The starting design was a 72-residue minibinder modelled against a halogenase from Gammaproteobacteria. Its third strand paired with an exposed strand of the target, while its phenylalanine-rich helix lay against a group of target helices. Every structure and outcome described here was computed, and no binding measurements were involved.

Target sequence: MKHYSYNCKKMFSEDGWAITGDAGVFLDPFYSPGSDFIAMNNCFITELIVKQYAGEDIALQTAQYEKIFRTLFIAFGPVYEDQYAIMGNAKVMSIKVIWDFTLYWSGIALLFFRHKLTDLEFMQSAAIQLQQIYQINIQVQSFFRQWAEVDLSTDEMSDVFINYSHIGFVQQLNKNLHKELTDPELEQQLVQNIAFIKELANEIALEAVQLFPELKQHTPEIQDNRSNHLQDIFTQMGSRF

Starting binder sequence: RRRRRRRVRLVIRIRTDDDGDIVVTIYLYMRNGSRIAVRQTFSPDDDDGDEEVAFFLSFFEFFFSDLEREER

Here is the predicted structure of the unmutated complex.
Amino acid sequence: MKHYSYNCKKMFSEDGWAITGDAGVFLDPFYSPGSDFIAMNNCFITELIVKQYAGEDIALQTAQYEKIFRTLFIAFGPVYEDQYAIMGNAKVMSIKVIWDFTLYWSGIALLFFRHKLTDLEFMQSAAIQLQQIYQINIQVQSFFRQWAEVDLSTDEMSDVFINYSHIGFVQQLNKNLHKELTDPELEQQLVQNIAFIKELANEIALEAVQLFPELKQHTPEIQDNRSNHLQDIFTQMGSRF
Amino acid sequence: RRRRRRRVRLVIRIRTDDDGDIVVTIYLYMRNGSRIAVRQTFSPDDDDGDEEVAFFLSFFEFFFSDLEREER
């Protein structure tokens, strides 16, 4: 089962109803799992209600918000789907939780805190960047699953501690959430974030391929120019083998 | 109902430290008994601090929606 929200024919209506939370969708792990998707949905609903009370025809805007919401839901599908193999591997899971949070703060959270998710013009102009983030994530999540399949050295119990406050790039992404940015500056921030997550993906892939060379066939490109954003985390993982 | 499966479990702890900062710790208990603890500290002086905590939590709730959650 890949996308439960696709089983619902409409999530918003120009007739003044909307589906939010668990109450409107039978197969709703999308609404159950995340307060951020509920918060995003409420932003769309609030904007539509305000415009409708102002006398505006909201039919086109309702359709566009539904498209944005479904696109965001699909973009997070790879984070959520087929994770069972990873759930048994603390080494891979440790890197994945850093990656997943990095994706959220690089894209969706950045737009949410600037109230841009309801800005249809901006969302259209940022579509290419959001698509790039989605494509990178598909490749990285697939790589995590392949890594978890070959890395069988996880029988020993471990106690991994990750303090995001001590990871410089995570804290920089957090600070960027609240910077005052014009729309062109915000697009530039998205481009910079994309370049960073590509660099991070390469670092993760290169580290895993050094340990398990068979993983090279599951990443299309490995650059020898390695970054070290996660070096302390990788050192911690290596000492536990 | 499936109670006996040893799956990844999520436990959330929120506290205020001695400096007044909000400390959120997410514990992931793996099938083999391993634990991953993820911590982020949020300053109460930031205007959007509560929203940041909510986004931090929702990542892990979204991430683990198919898993049993240990009651607090």
């Amino acid at each position: 089962m890949k996308h439960y929200s696709y089983n619902c024919k409409k999530m918003f209506s120009e007739d003044g109803w909307a589906i939010t939370g668990d109450a409107g969708v039978f197969l709703d792990p999308f609404y159950s799992p995340g307060s951020d998707f509920i918060a995003m949905n409420n932003c769309f609903i609030t904007e539509l209600i305000v415009k409708q009370y102002a006398g505006e025809d909201i039919a086109l805007q309702t359709a566009q918000y539904e498209k944005i919401f479904r696109t965001l839901f699909i973009a997070f599908g790879p984070v959520y789907e087929d994770q069972y193999a990873i759930m048994g591997n603390a080494k891979v899971m440790s890197i994945k939780v850093i990656w997943d949070f990095t994706l959220y703060w690089s894209g969706i959270a950045l737009l949410f805190f600037r109230h841009k998710l309801t800005d249809l013009e901006f969302m259209q102009s940022a579509a290419i960047q959001l698509q790039q983030i989605y494509q990178i994530n598909i490749q990285v999540q697939s790589f995590f699953r392949q890594w978890a399949e070959v890395d069988l050295s996880t029988d020993e119990m471990s106690d991994v501690f990750i303090n995001y406050s001590h990871i410089g790039f995570v804290q920089q992404l957090n600070k960027n959430l609240h910077k005052e940015l014009t729309d062109p500056e915000l697009e530039q921030q998205l481009v910079q974030n994309i370049a960073f997550i590509k660099e991070l993906a390469n670092e993760i892939a290169l580290e895993a391929v050094q340990l398990f060379p068979e993983l090279k066939q599951h990443t299309p490109e490995i650059q020898d120019n390695r970054s070290n954003h996660l070096q302390d985390i990788f050192t911690q993982m290596g000492s536990r083998f | 109902r499936r109670r006996r499966r040893r799956r990844v479990r999520l436990v959330i702890r929120i506290r205020t430290d001695d400096d007044g900062d909000i400390v959120v710790t997410i514990y992931l208990y793996m099938r083999n008994g391993s634990r991953i603890a993820v911590r982020q500290t949020f300053s109460p002086d930031d205007d959007d601090g509560d929203e940041e905590v909510a986004f931090f939590l929702s990542f892990f709730e979204f991430f683990f929606s198919d898993l049993e959650r240990e009651e607090r």

Binder residues Arg35, Ala37 and Arg39 made backbone hydrogen bonds along the target segment from Ser158 to Tyr164. On the binder helix, Phe55 lay against target Asp36, Ala109, Phe112 and Phe113, and Phe59 against target Asp100, Phe101 and Tyr104. Binder Met30 and Arg31 met the target region around Tyr84 and Met87. Each step was compared with the parent sequence, meaning the best design up to that point.

In step 1, E51R+F55P, swapped into the parent sequence, severely impaired predicted binding. Binder Glu51 and Phe55 had both rested on target Phe113, and the variant could not be placed reliably on the target. Proline probably disrupted the helix as well as removing an aromatic ring, although its effect was not separated from the charge reversal. Neither substitution was kept.

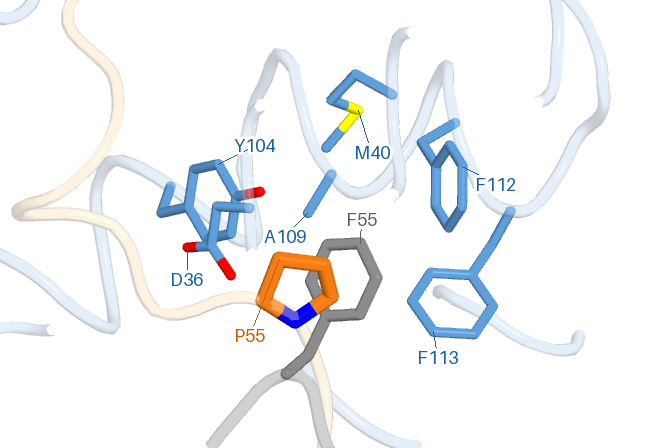
F55P near target Asp36, Ala109, Phe112 and Phe113, with the old side chain in gray, the new one in orange and target residues in blue. In every panel, a dashed line is a polar contact in that particular model; the text follows the consensus of the predictions, so the two can differ.

In step 2, T16I+R39Q+Q40M gave a gain in predicted affinity. Binder Gln40 had touched target Tyr164 and hydrogen-bonded to Gln171, whereas methionine lay against target Phe101, Tyr164, Val170 and Asn174. A flexible nonpolar chain plausibly suited these largely hydrophobic surroundings. Binder Gln39 preserved the strand pairing, and position 16 made no consistent target contact before or after. The gain could not be assigned to one substitution, and all three were carried forward.

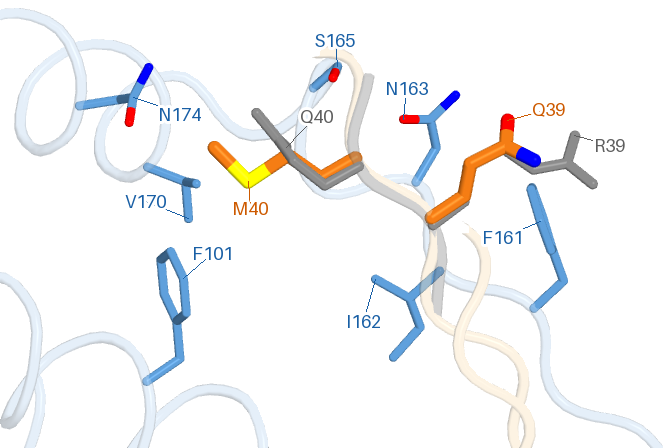
R39Q+Q40M with target Phe101, Phe161, Ile162, Val170 and Asn174.

With V38M+F59M in step 3, affinity was expected to decrease. Binder Met38 reached target Val97 in addition to Tyr164, but Met59 lost the contact with target Asp100 while retaining Phe101 and Tyr104. Methionine may have matched those aromatic neighbours less well than a ring did, or the longer chain at position 38 may have displaced nearby packing. The parent sequence was retained.

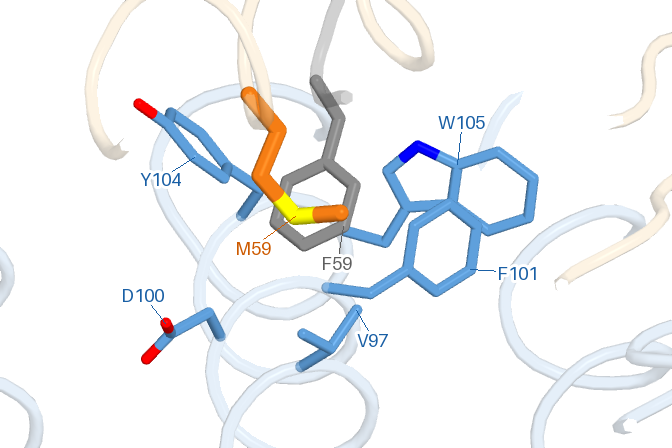
F59M with target Val97, Asp100, Phe101, Tyr104 and Trp105.

For the F62A variant of step 4, the modelled strength of binding persisted at about the same level. Binder Phe62 had touched target Asp36, Phe37, Phe73 and Tyr80, of which alanine kept only Asp36 and Tyr80. The ring therefore seemed to contribute little net benefit despite its contacts. The substitution was not adopted.

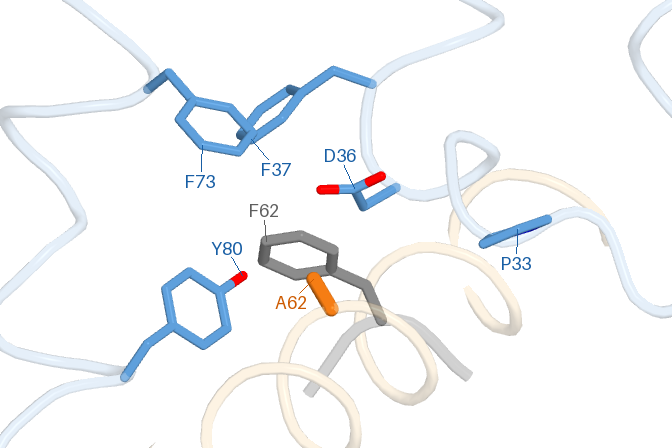
F62A with target Asp36, Phe37, Phe73 and Tyr80.

Taken as a whole, the I36A+F55A+S58G variant of step 5 was predicted to bind far less tightly than the parent sequence. No dependable binding arrangement emerged. Binder Ile36 had covered target Ala90, Met93 and Ser94, and Phe55 had sat among target residues including Tyr104, Trp105, Phe112 and Phe113, while Ser58 only grazed target Asp36. Trimming two hydrophobic side chains and placing glycine in the helix could each have contributed, and the set was discarded.

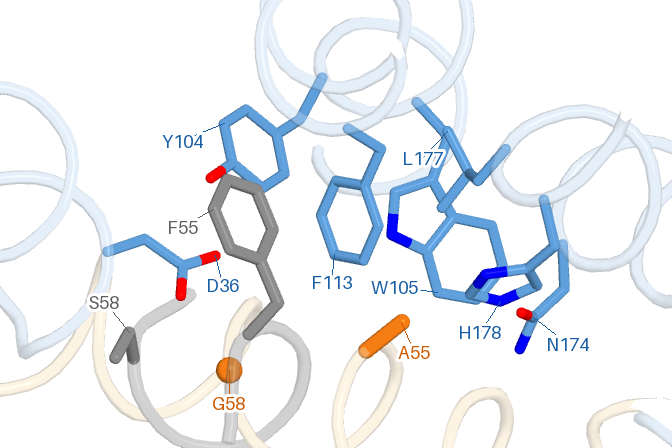
F55A+S58G with target Asp36, Tyr104, Trp105 and Phe113.

Computed binding after S58F+E70S, in step 6, was stronger. In place of serine's marginal contact with target Asp36, binder Phe58 met target Phe26, Phe37 and Tyr104, and in the shifted pose binder Phe64 reached target Asp100. Binder position 70 had no persistent contact in either form. Added aromatic packing was thus the likelier explanation, although the removal of a charge was not tested separately. Both substitutions entered the parent sequence.

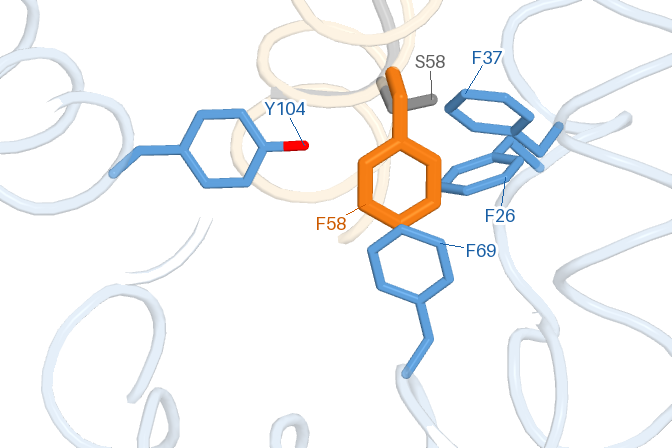
S58F, with the old binder overlaid on the new pose, beside target Phe26, Phe37, Phe69 and Tyr104.

Introduced into this parent in step 7, E52I+S65P+S70R did not appreciably alter predicted binding. Binder Ile52 stayed against target Phe113 and His178 but lacked glutamate's hydrogen bond to the histidine. In the binder loop, Pro65 and Arg70 both acquired contact with target Tyr80. These changes may have been individually minor or may have offset one another, and none was carried forward.

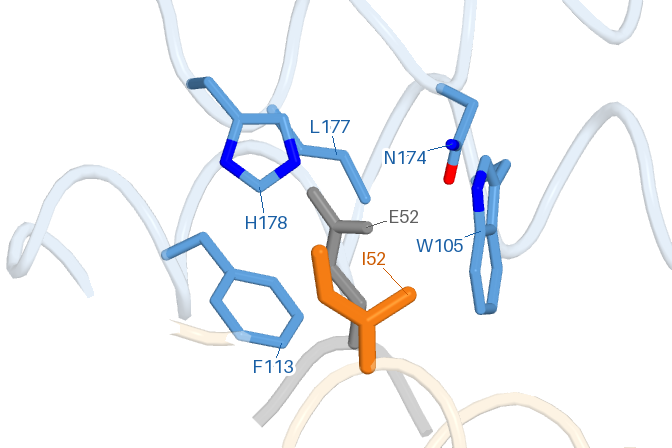
E52I with target Trp105, Phe113, Asn174 and His178.

In step 8, Q39P produced a large loss of predicted affinity. Binder Gln39 had rested on target Phe161 and formed backbone hydrogen bonds with Ile162 and Tyr164, whereas the variant had no well-defined position on the target. Proline has no backbone amide hydrogen and fits poorly within a strand, so it most likely broke the pairing between the chains. Glutamine was retained.

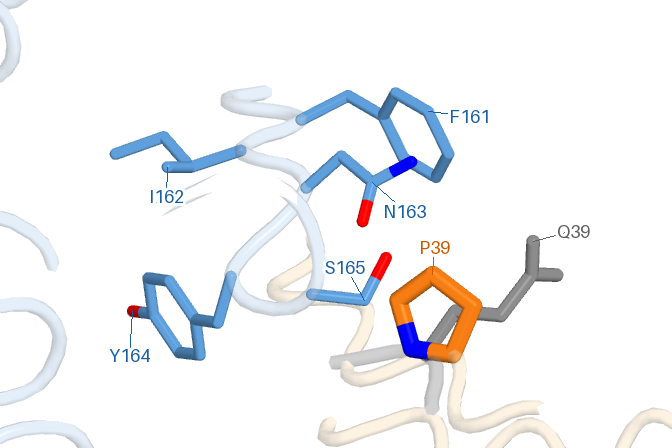
Q39P beside the target segment from Phe161 to Ser165.

With E52V+F60S in step 9, affinity was expected to decrease sharply. Both binder positions disengaged, residue 52 from target Phe113 and His178 and residue 60 from target Val97. Since isoleucine had been tolerated at position 52 in step 7, loss of the Phe60 ring was a plausible cause. Isoleucine had kept packing that valine did not, however, so both substitutions remained suspect and both were dropped.

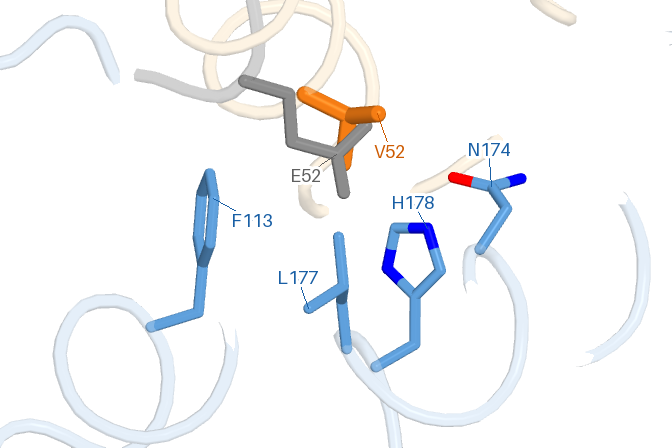
E52V with target Phe113, Asn174, Leu177 and His178.

For the Q39W variant of step 10, the computed strength of binding shrank greatly. Binder Trp39 preserved the backbone bonds and spread from target Phe161 onto Ile162 and Asn163. The binder also moved, separating its Met40 from target Phe101 and its Phe55 from target Trp105. The bulky ring may have gained local contact at the expense of packing elsewhere, and the parent sequence stood.

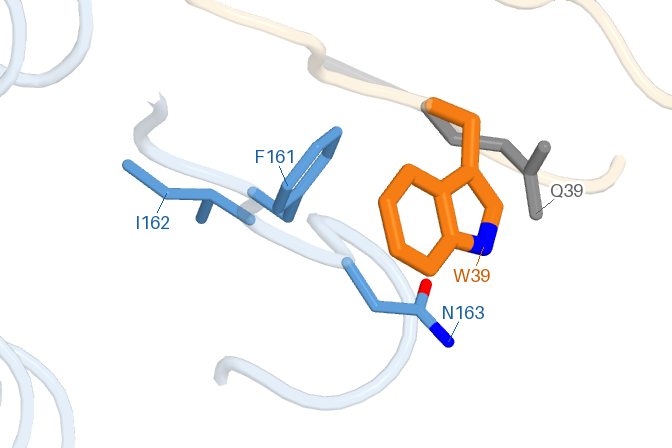
Q39W with target Phe161, Ile162 and Asn163.

Taken alone, E61Q in step 11 was predicted to leave the binder about as tightly bound as the parent sequence. Binder Glu61 had touched target Phe26, whereas glutamine made no lasting contact. Neither that contact nor the negative charge appeared important, and the substitution was not kept.

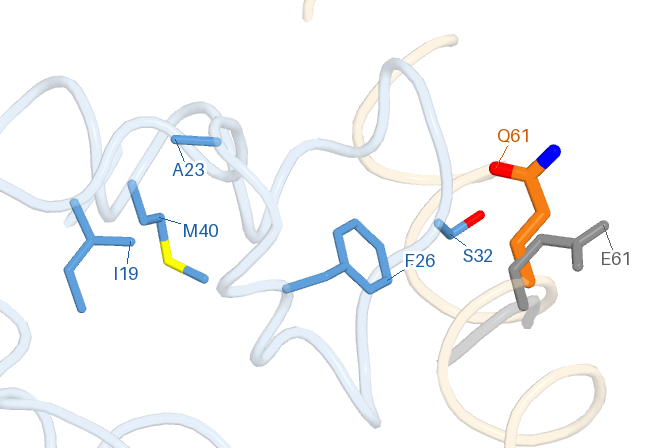
E61Q with target Ile19, Ala23, Phe26 and Ser32.

Modelled binding after V38T, in step 12, was weaker. Binder Thr38 kept valine's contact with target Tyr164 and added Ile162, while binder Phe64 left target Asp100. Threonine resembles valine in shape, so the cost probably came from placing a hydroxyl among hydrophobic side chains. Together with step 3, this suggested a preference for a compact nonpolar residue, and valine remained.

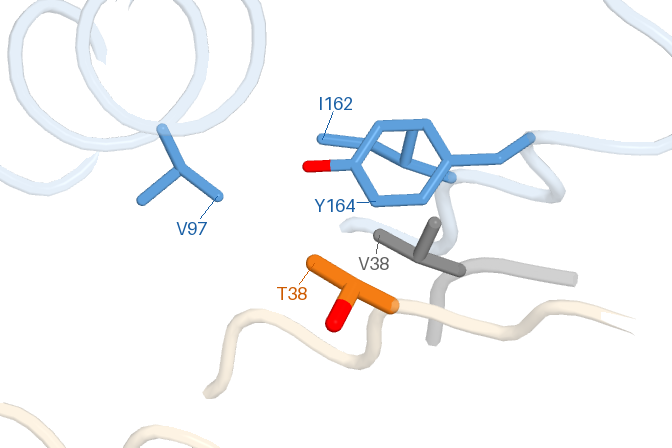
V38T with target Val97, Ile162 and Tyr164.

Swapped into the parent sequence in step 13, F63L left predicted binding essentially unaltered. Binder Phe63 had lain against target Phe76, Val79, Tyr80 and Tyr104, whereas leucine made only glancing contacts, including target Val79, Tyr80 and Val97. The contacts did not explain why looser packing cost so little. Phenylalanine stayed in place.

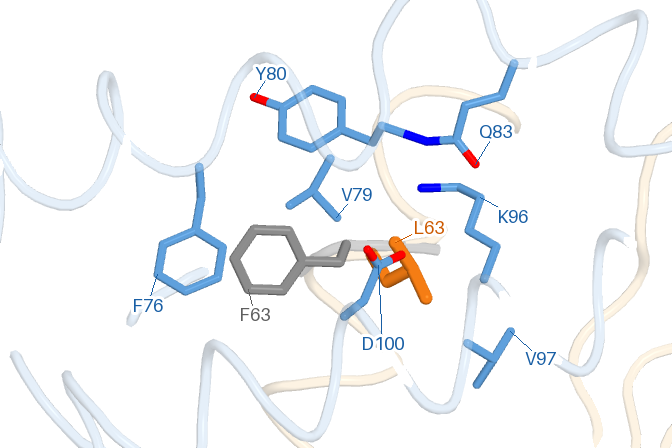
F63L with target Phe76, Val79, Tyr80, Val97 and Asp100.

In step 14, R31P brought a gain in predicted affinity. Binder Arg31 had hydrogen-bonded to the backbone of target Tyr84. Proline instead settled against target Met87, and binder Arg6 came into contact with target Tyr84. Unlike positions 39 and 55, this site lay in a binder loop, where proline may have steadied the backbone while offering a nonpolar surface to the methionine. The substitution joined the parent sequence.

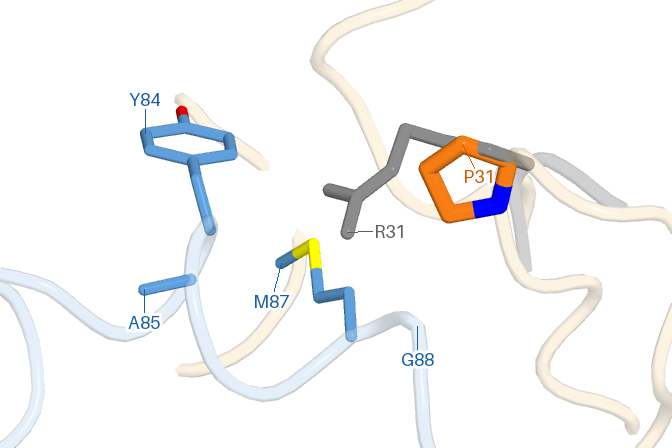
R31P with target Tyr84, Ala85, Met87 and Gly88.

With E52T+F55D in step 15, affinity was expected to fall. Binder Thr52 exchanged contacts with target Phe113 and His178 for a hydrogen bond to Asn174. Binder Asp55 hydrogen-bonded to target Asn174 and His178 and still touched Trp105 and Phe113, but lost Tyr104, Ala109 and Phe112. The new polar bonds apparently did not repay the lost packing and the cost of a charge among aromatic rings. The pair, tested only together, was rejected.

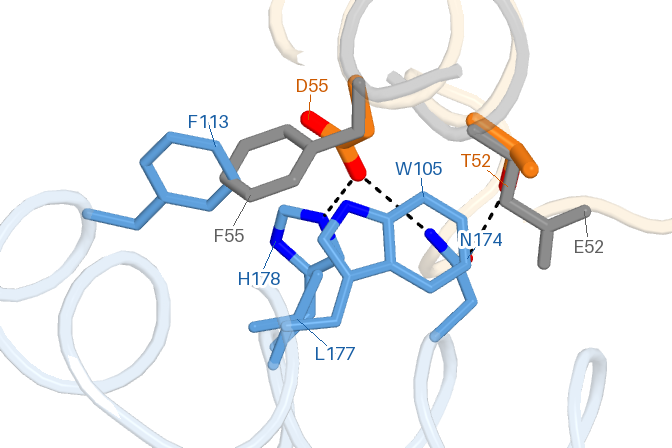
E52T+F55D, with the old binder overlaid on the new pose, beside target Trp105, Phe113, Asn174 and His178.

For the N32F+F56L+F59W variant of step 16, the predicted strength of binding dropped steeply. Binder residue 32 lost its hydrogen bond to the backbone of target Gly88, although it still touched that residue. Binder Leu56 kept target Phe101 and added Trp105, and Trp59 had the same partners as the phenylalanine before it. These modest differences did not account for the size of the loss, though crowding by tryptophan was one possibility. The parent sequence was unchanged.

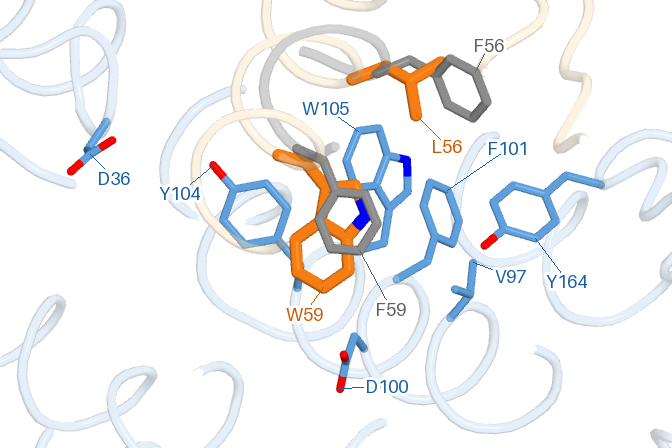
F56L+F59W with target Asp100, Phe101, Tyr104 and Trp105.

Taken as a whole, the N32V+R35T+F58K variant of step 17 was computed to bind much less tightly than the parent sequence. Binder Val32 lacked the hydrogen bond to target Gly88, and Thr35 kept the strand pairing but replaced a salt bridge to target Asp159 with hydrogen bonds. Binder Phe58, which by then touched only target Asp36, gave way to a lysine that formed a salt bridge with that residue and touched target Ala39. The new ion pair evidently did not compensate for the other changes, whose separate costs were unresolved, and the set was discarded.

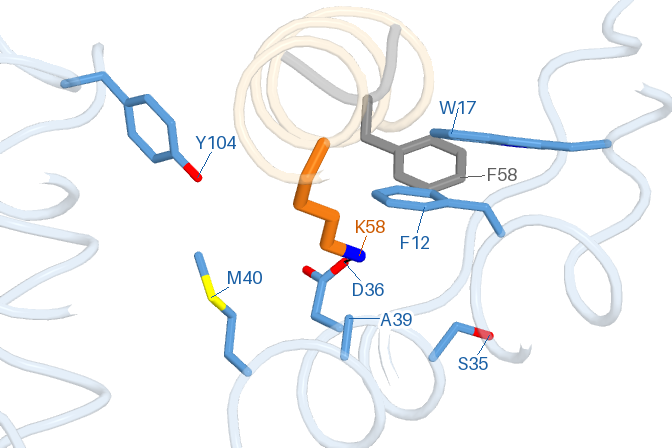
F58K with target Phe12, Ser35, Asp36, Ala39 and Tyr104.

The best design overall was that of step 14, which carried T16I+R31P+R39Q+Q40M+S58F+E70S. It was predicted to bind far better than the starting design, and its interface was modelled with confidence.

Final binder sequence: RRRRRRRVRLVIRIRIDDDGDIVVTIYLYMPNGSRIAVQMTFSPDDDDGDEEVAFFLFFFEFFFSDLERSER

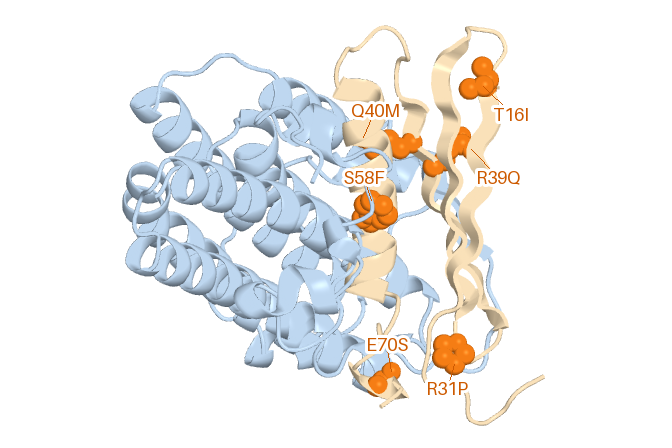
The whole final complex, with the target in pale blue, the binder in pale orange and side chains that differ from the start as orange spheres.

Overall, the predictions favored a binder that paired one strand with target Ser158 to Tyr164 and presented hydrophobic side chains to the adjoining target helices. Along the binder strand they favored compact, nonpolar Val38 against target Tyr164, glutamine over proline or tryptophan at position 39, and Met40 reaching target Phe101 and Val170. On the binder helix they favored Phe55 near target Trp105, Phe112 and Phe113, Phe59 against target Phe101 and Tyr104, Phe60 on target Val97, and phenylalanine at position 58. They also favored a loop proline at binder position 31 beside target Met87, and retention of binder Asn32, Arg35 and Ile36. Of these preferences, only those at positions 31, 38 and 39 rested on single substitutions.

Binder positions 61, 62 and 63 tolerated the replacements tried. The predictions disfavored variants that put proline into the pairing strand or the helix, or that replaced the central hydrophobic side chains with small or polar ones, even where new hydrogen bonds or a salt bridge formed.